# Side-chain swaps in an antibody Fv against human NOM1

The target was human nucleolar MIF4G domain-containing protein 1 (NOM1).

Target sequence: KKHVKGLLNRLSEPNMASISGQLEELYMAHSRKDMNDTLTSALMGACVTASAMPSRLMMEHVLLVSILHHTVGIEVGAHFLEAVVRKFDAIYKYGSEGKECDNLFTVIAHLYNFHVVQSLLIFDILKKLIGTFTEKDIELILLMLKNVGFSLRKDDALSLKELITEAQTKASGAGSEFQDQTRIRFMLETMLALKNND

Starting Fv, with VH and VL each numbered sequentially: VH: QVQLVQSGAEVKKPGSSVKVSCKASGGPFDVHAMHWVRQAPGQGLEWIGRIIPIMFIANYNQKFKGRATITADKSTSTAYMELSSLRSEDTAVYYCARDWLPVNTFDIWGQGTLVTVSS VL: QIQLTQSPSSLSASVGDRVTITCSASQSIHYMYWYQQKPGKAPKAWIYTASSLESGVPSRFSGSGSGTDYTLTISSLQPEDFATYYCQQYYRRPLTFGGGTKVEIK

Co-folded model of the target and the binder:
Amino acid sequence: KKHVKGLLNRLSEPNMASISGQLEELYMAHSRKDMNDTLTSALMGACVTASAMPSRLMMEHVLLVSILHHTVGIEVGAHFLEAVVRKFDAIYKYGSEGKECDNLFTVIAHLYNFHVVQSLLIFDILKKLIGTFTEKDIELILLMLKNVGFSLRKDDALSLKELITEAQTKASGAGSEFQDQTRIRFMLETMLALKNND
Amino acid sequence: QVQLVQSGAEVKKPGSSVKVSCKASGGPFDVHAMHWVRQAPGQGLEWIGRIIPIMFIANYNQKFKGRATITADKSTSTAYMELSSLRSEDTAVYYCARDWLPVNTFDIWGQGTLVTVSS
Amino acid sequence: QIQLTQSPSSLSASVGDRVTITCSASQSIHYMYWYQQKPGKAPKAWIYTASSLESGVPSRFSGSGSGTDYTLTISSLQPEDFATYYCQQYYRRPLTFGGGTKVEIK
Repeated sequence: KKHVKGLLNRLSEPNMASISGQLEELYMAHSRKDMNDTLTSALMGACVTASAMPSRLMMEHVLLVSILHHTVGIEVGAHFLEAVVRKFDAIYKYGSEGKECDNLFTVIAHLYNFHVVQSLLIFDILKKLIGTFTEKDIELILLMLKNVGFSLRKDDALSLKELITEAQTKASGAGSEFQDQTRIRFMLETMLALKNND
Repeated sequence: QVQLVQSGAEVKKPGSSVKVSCKASGGPFDVHAMHWVRQAPGQGLEWIGRIIPIMFIANYNQKFKGRATITADKSTSTAYMELSSLRSEDTAVYYCARDWLPVNTFDIWGQGTLVTVSS
Repeated sequence: QIQLTQSPSSLSASVGDRVTITCSASQSIHYMYWYQQKPGKAPKAWIYTASSLESGVPSRFSGSGSGTDYTLTISSLQPEDFATYYCQQYYRRPLTFGGGTKVEIK
């Protein structure tokens, strides 16, 4: 565990191949369960903090997961995603004043961008948030679209169009319940820009 | 070791409904997708739909629109598939299958439940 | 809906033969999956993401392909490989399977 944390603390784009190689060797020398538990715990500790994590640093950590997911085995990504989703559900449900929820959501976005999860999951998450349609949900939708909107359009433009229709319908019914109609309008403008651009 | 155990075989008349259960043990239930797939005698595999319990999201094959209902009970780690307005062509083995989210593969399958629809 | 056309629908081959099963999608997809099913049993995950073998799958199996055309190959057929093989796509709903390829040992 201490060695894995040391490797992650040194992780960067220039040494990604070296770090991933060392982790692959550890996977060969130790039980898969122990390595998955250790790696996931260390990654969660690094990526899920009360403060905002630098975008590039978070991306590098998730890229490492993607590399190991494809070189060691699918259990690497599956184990990490399970922890991320479970933690996100807990924090989303009970709230947090820090950036943990945003960081977790951004991790999910990067897992999609690096081909650990597929677009169908991202659309399911977005449709759920549109269905509940709270102010927090709108901010999470915007965060996801910022990170994966272009990729979603490239992968499945039809599903993106359907998502926009659902959002437009929900927004038209939201009326005066919301404190800030500007964020709803911005969400819709962001979605339409994705549909029409790139 | 994760296991999926399904309810027993059923014989039904046309026009009735069937509800098949799928109990998960040996691992987390709520974070994985649970799919339902059927196989008519001598035929291939047909996807019915799925549920992700933690997200309360269910999706269905349009072919079964209005007839299939997939639910989950997190407290008992059990998924259910109900198919209404049964016809003879609904005679099949019905499988539940777990989808390990990041791979989107059905890695664990139940043993299957034979549903026979005859008059 | 994405149709998957498997070829052949059945084949007979001798132990030691190289066997190739094809799966053609009606549109380009990113991910193809393969399942093995023996008579009276539930399907087993066999190959994921086109080319990666599930745990416990013998190295004589391989998968390849991209876009619309995918293959499953058995380099040297063994008696335990008698089964029906299904391809499956997870790119668009509804999720669809190929019609299956039944492999029989001569």

All structures, and the effect of every swap on binding, were predicted by computation rather than measured.

## VL Y31->T

The first candidate replaced VL Y31, in CDR-L1, with threonine. The tyrosine had only grazed H115 and Q118 of the target.

What VL Y31->T produced, in the prediction, was far weaker binding, and the starting Fv remained the parent. The variant could not be placed reliably on NOM1, so no contacts could be assigned to the threonine. The tyrosine's faint contacts did not explain so large a loss. Its ring may have supported the neighboring binding loops in a way that a small, branched side chain could not.

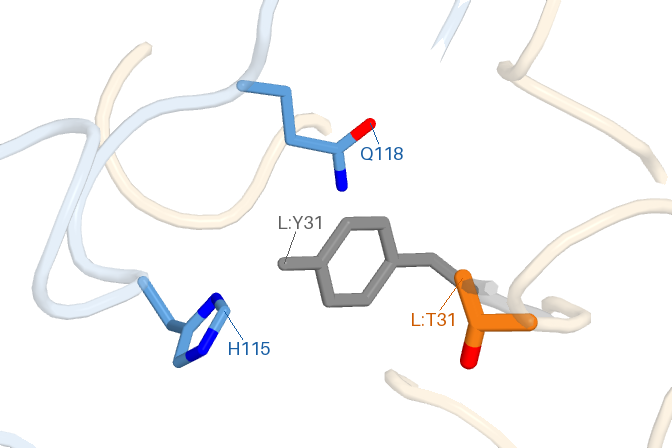
VL Y31->T beside target H115 and Q118, with the old side chain in gray, the new one in orange and the target residues in blue. Only one of the repeated predictions is pictured each time, with dashes for its possible hydrogen bonds; the description keeps to bonds found in a majority of the models.

## VH W100->Y

In CDR-H3, VH W100 was exchanged for tyrosine. Its indole ring had rested against the target's helical residues I74, E75 and A78.

The VH W100->Y variant was predicted to bind far more avidly than the parent, and it became the new parent. The tyrosine kept target I74 and A78 but let go of E75. Nearby, VH P102 gained contact with target H69, while VH P28 lost its contact with target E82. The smaller ring probably preserved the useful nonpolar packing while allowing the loop to settle more comfortably against the helices.

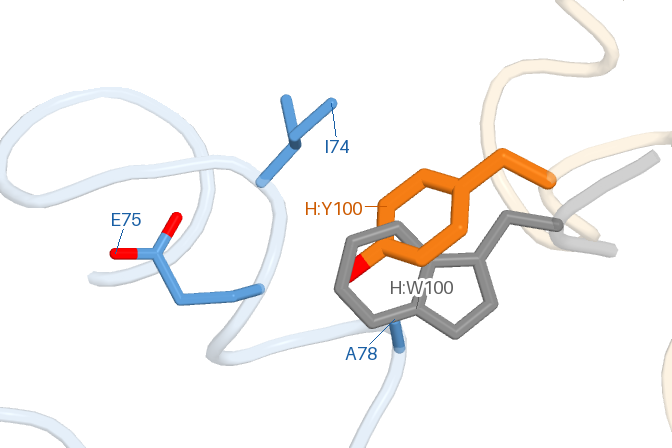
VH W100->Y with target I74, E75 and A78.

## VL R93->E

This swap reversed a charge in CDR-L3. VL R93 had lain against target L120 and formed a salt bridge with target D124.

It seemed from the modelling that the VL R93->E variant bound less strongly than the parent, and it was set aside. The glutamate made no salt bridge and only brushed target L120. New contacts from VL Y91 to target D156 and from VL R92 to target S159 did not compensate. Likely causes were repulsion between the glutamate and target D124, poorer cover of the leucine, or both.

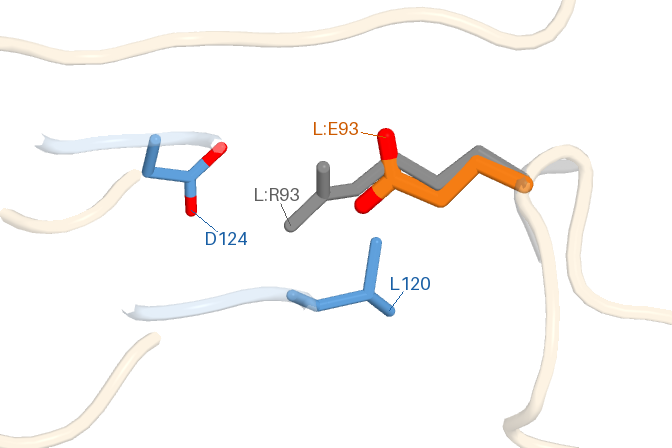
VL R93->E with target L120 and D124.

## VH V103->L

VH V103, in CDR-H3, was lengthened to leucine. The valine had packed against target I74 and made a backbone hydrogen bond to target Q118.

VH V103->L was expected to weaken the complex greatly, so the valine stayed. The leucine reached target H69 and A78 as well as I74, but the hydrogen bond disappeared. VH Y100 and L101 picked up new partners, and VH H32 lost its hydrogen bond and packing with target E82. These shifts suggested that the larger side chain could be housed only by displacing the loop, at a cost greater than the added packing repaid.

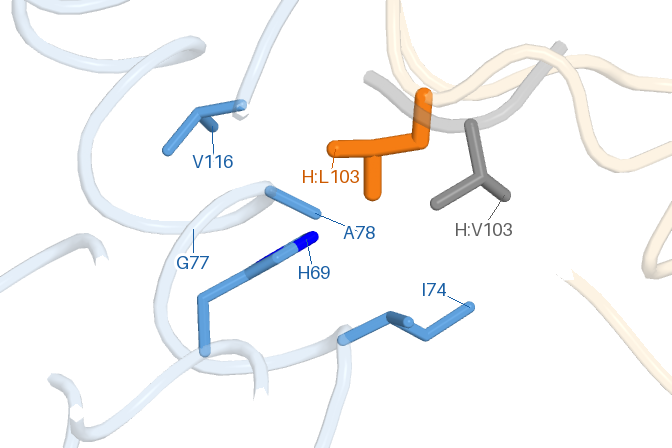
VH V103->L with target H69, I74, G77, A78 and V116.

## VH V103->G

The same valine was next changed to glycine, removing the side chain that had met target I74.

What VH V103->G produced was weaker computed binding, though the drop was smaller than with leucine, and the parent was retained. The glycine made only glancing contact with target H69 and I74. The hydrogen bond to target Q118 was again absent, and VH P102 came away from target H69. Taken together, the two swaps implied a closely fitted site: valine filled it and may have stiffened the backbone, whereas leucine crowded it and glycine left it underfilled.

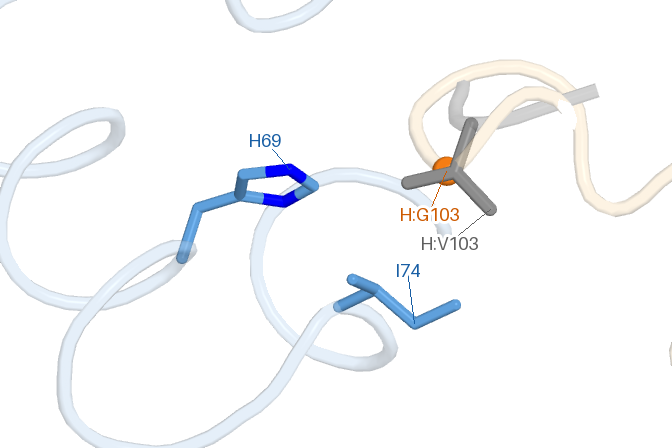
VH V103->G with target H69 and I74.

## VH F56->E

Glutamate was substituted for VH F56, a CDR-H2 residue that had no consistent contact with NOM1.

The VH F56->E variant was predicted to bind about as well as the parent and was not carried forward. The glutamate likewise found no lasting partner. Around it, VH M55 traded a backbone hydrogen bond to target K128 for packing against that residue, and VH I57 lost contact with target D124. The aromatic ring thus appeared to contribute little to recognition.

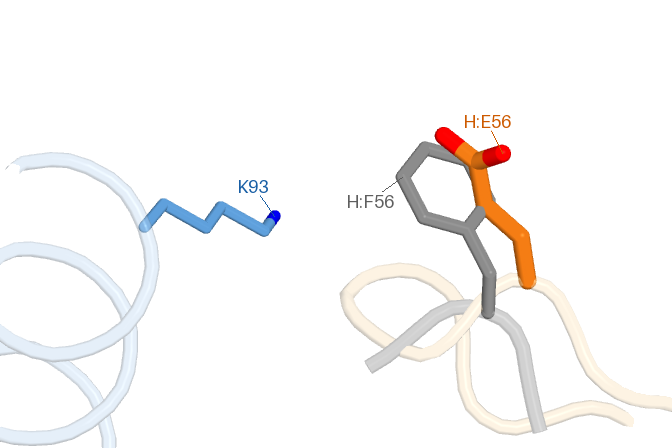
VH F56->E with target K93.

## VL R93->H

This candidate placed histidine at VL 93, where arginine had covered target L120 and paired with target D124.

In the prediction, the VL R93->H variant seemed to bind about as strongly as the parent, which kept its arginine. The histidine still lay against target L120, but the salt bridge was gone. That ion pair therefore looked dispensable. The earlier penalty for glutamate was more plausibly due to its negative charge or its poor packing on the leucine.

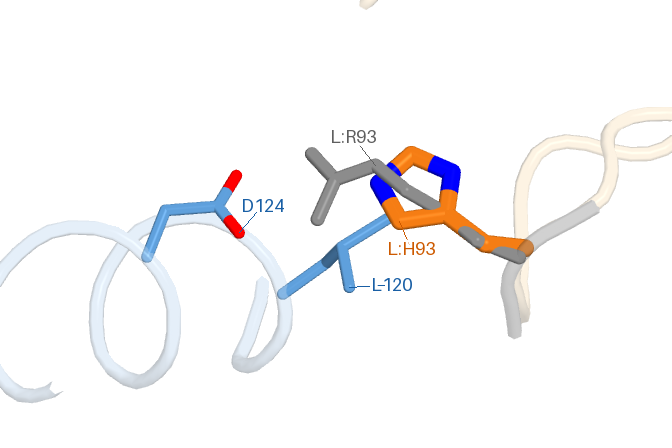
VL R93->H with target L120 and D124.

## VH F56->D

VH F56, still without a regular partner on the target, was now replaced by aspartate.

VH F56->D was expected to strengthen the complex, and this candidate became the parent, carrying VH Y100 with it. The aspartate just reached target K128, and elsewhere VL Y91 lost its packing against target D155. Attraction to the lysine may have helped, but charge alone was an insufficient explanation, since glutamate had brought no gain. The shorter side chain perhaps positioned that charge better or suited the turn of the loop. The contacts did not settle the matter.

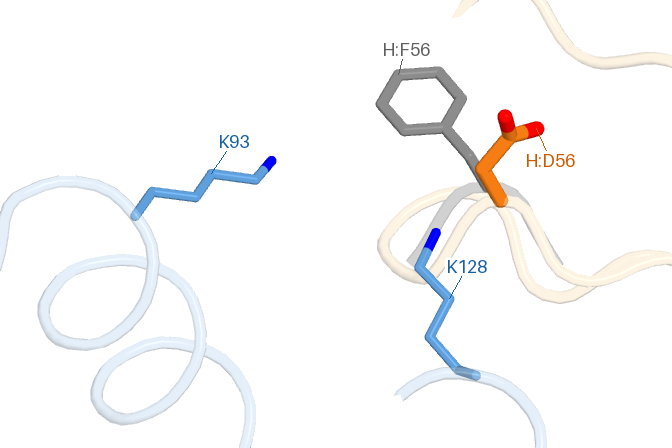
VH F56->D with target K93 and K128.

## VH P102->Y

Tyrosine was introduced at VH P102 in CDR-H3. The proline ring had sat against target H69, G77 and A78.

What VH P102->Y produced, as modelled, was weaker binding, and the swap was dropped. The tyrosine spread over target A78, L81, E82, V85 and V117 and hydrogen-bonded to the backbone of L81 and E82. It gave up target H69 and G77, however, and VH Y100 lost target I74. Glycine and alanine leave a shallow patch on a helix, which a compact proline probably fitted better than a long aromatic side chain.

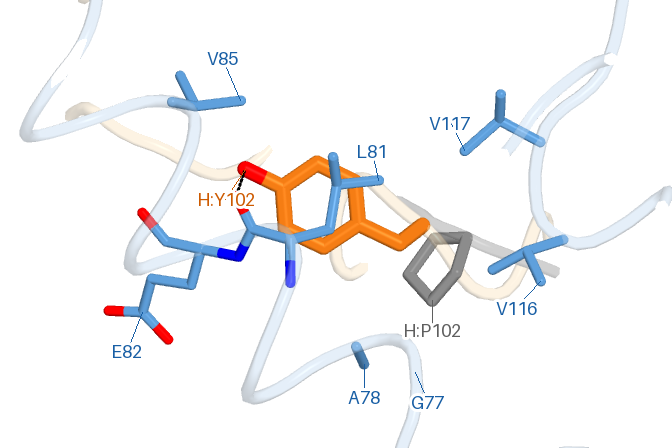
VH P102->Y with target G77, A78, L81, E82, V85, V116 and V117.

## VH P102->L

Leucine was then tried in place of the same proline, opposite target H69, G77 and A78.

The VH P102->L variant was predicted to bind less avidly than the parent, so proline was kept. The leucine held all of the proline's partners and added target L81, V116 and V117. Yet, as with tyrosine, VH Y100 parted from target I74 and VH H32 from target E82. The shared pattern suggested that proline's small size and constrained backbone positioned its neighbors, and that wider local contact could not replace this.

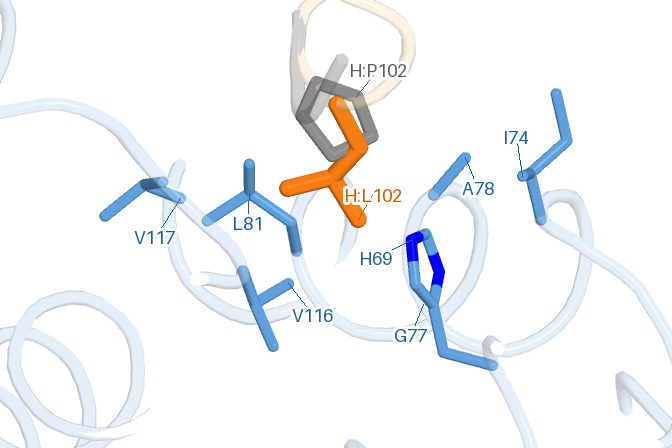
VH P102->L with target H69, I74, G77, A78, L81, V116 and V117.

## VH R50->H

VH R50, in CDR-H2, was changed to histidine. Like VL R93, this arginine had formed a salt bridge with target D124.

It seemed from the computation that the VH R50->H variant bound more strongly than the parent. It became the new parent, retaining VH D56 and Y100. The histidine scarcely reached target D124, and VH P28 replaced VH H32 against target E82. These contacts offered no clear cause. Burying a charge costs favorable interactions with water, and with VL R93 available to pair with the aspartate, another arginine may not have repaid that cost.

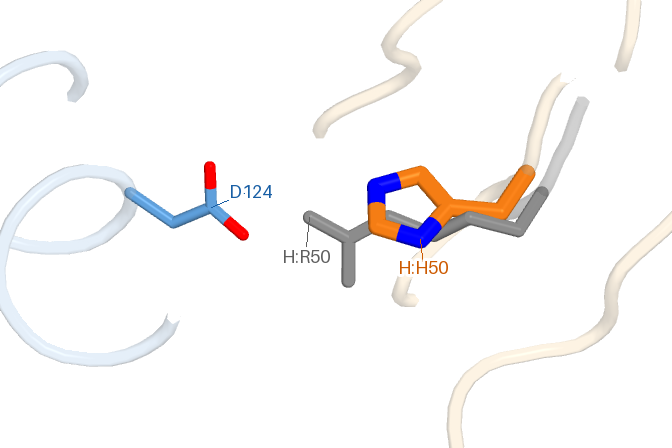
VH R50->H with target D124.

## VH N59->R

Arginine was placed at VH N59, a CDR-H2 asparagine that had hydrogen-bonded to target D124.

VH N59->R was expected to weaken the complex and was not adopted. The arginine only skimmed target D124 and K127, with no salt bridge to replace the hydrogen bond, and VH I57 lost its packing on target D124. The long side chain probably lacked the geometry to engage the aspartate, while bringing positive charge near the lysine.

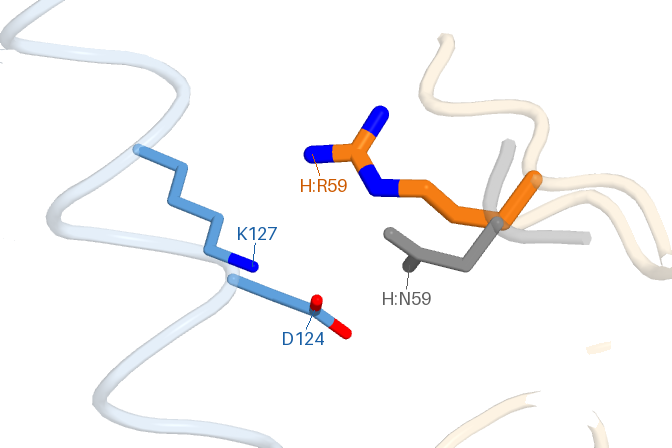
VH N59->R with target D124 and K127.

## VH I54->K

This candidate exchanged VH I54, in CDR-H2, for lysine. The isoleucine had leaned on the target's helical residues V85, R86 and D89.

What VH I54->K produced was essentially unaltered predicted binding, and the parent stood. The lysine touched the same residues, presumably through its hydrocarbon stem, and formed no salt bridge with target D89. In CDR-H1, VH D30 lost its salt bridge to target R86, while VH H32 regained target E82. The gains and losses may have roughly cancelled.

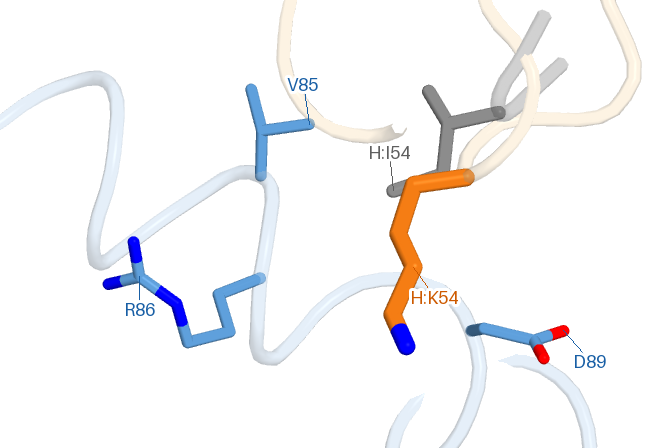
VH I54->K with target V85, R86 and D89.

## VL Y90->T

In CDR-L3, threonine replaced VL Y90, which had rested against target L120.

The VL Y90->T variant was predicted to bind about as well as the parent, and the tyrosine was retained. The threonine made only faint contact with target Q118 and L120. VL R92 gained a hydrogen bond to the backbone of target D155, while VL R93 came close to the like-charged target K127. The ring seemed expendable, possibly because VL R93 could also cover the leucine.

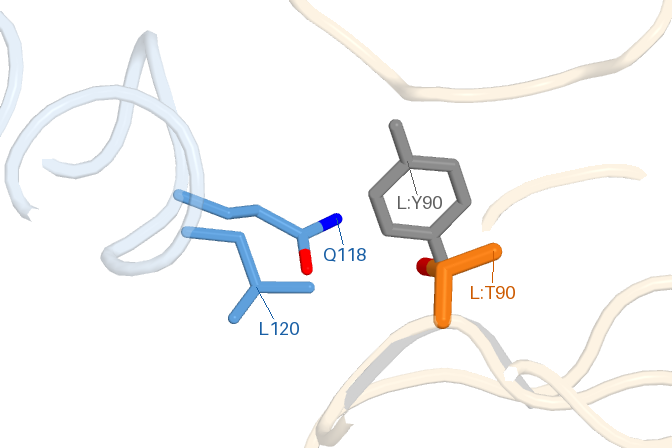
VL Y90->T with target Q118 and L120.

## VH R50->H, F56->D and W100->Y together

The best design of the series combined these three VH swaps with an unchanged VL. It was predicted to bind far better than the starting Fv, through a confidently modelled interface.

Final Fv: VH: QVQLVQSGAEVKKPGSSVKVSCKASGGPFDVHAMHWVRQAPGQGLEWIGHIIPIMDIANYNQKFKGRATITADKSTSTAYMELSSLRSEDTAVYYCARDYLPVNTFDIWGQGTLVTVSS VL: QIQLTQSPSSLSASVGDRVTITCSASQSIHYMYWYQQKPGKAPKAWIYTASSLESGVPSRFSGSGSGTDYTLTISSLQPEDFATYYCQQYYRRPLTFGGGTKVEIK

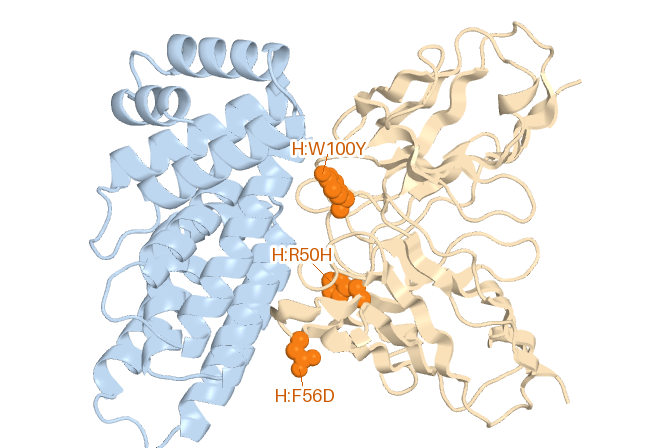
The whole final complex, with NOM1 in pale blue, the Fv in pale orange and the changed side chains VH H50, D56 and Y100 as orange spheres.

## What the predictions favored against NOM1

The predictions favored a closely fitted CDR-H3 on the largely nonpolar target patch around H69, I74, G77 and A78. This meant tyrosine over tryptophan at VH 100, a compact proline at VH 102 and a valine-sized side chain at VH 103. Extra bulk at the latter two positions was penalized even when it touched more of the target, as was glycine at VH 103.

Around target L120, D124 and K128, the preference was for histidine over arginine at VH 50, a hydrogen-bonding asparagine at VH 59 and a short acidic residue at VH 56. Arginine or histidine served at VL 93, where both packed against the leucine. The choices to avoid were glutamate at VL 93 and further arginines directed at target D124.

The final model also paired VH D30 with target R86, VL R92 with target D156, and VH N104 and VL Y33 with target Q118, although none of these binder positions was varied. VH 54 tolerated lysine and VL 90 tolerated threonine. At VL 31, by contrast, the predictions strongly favored keeping tyrosine over threonine, however lightly it touched the target.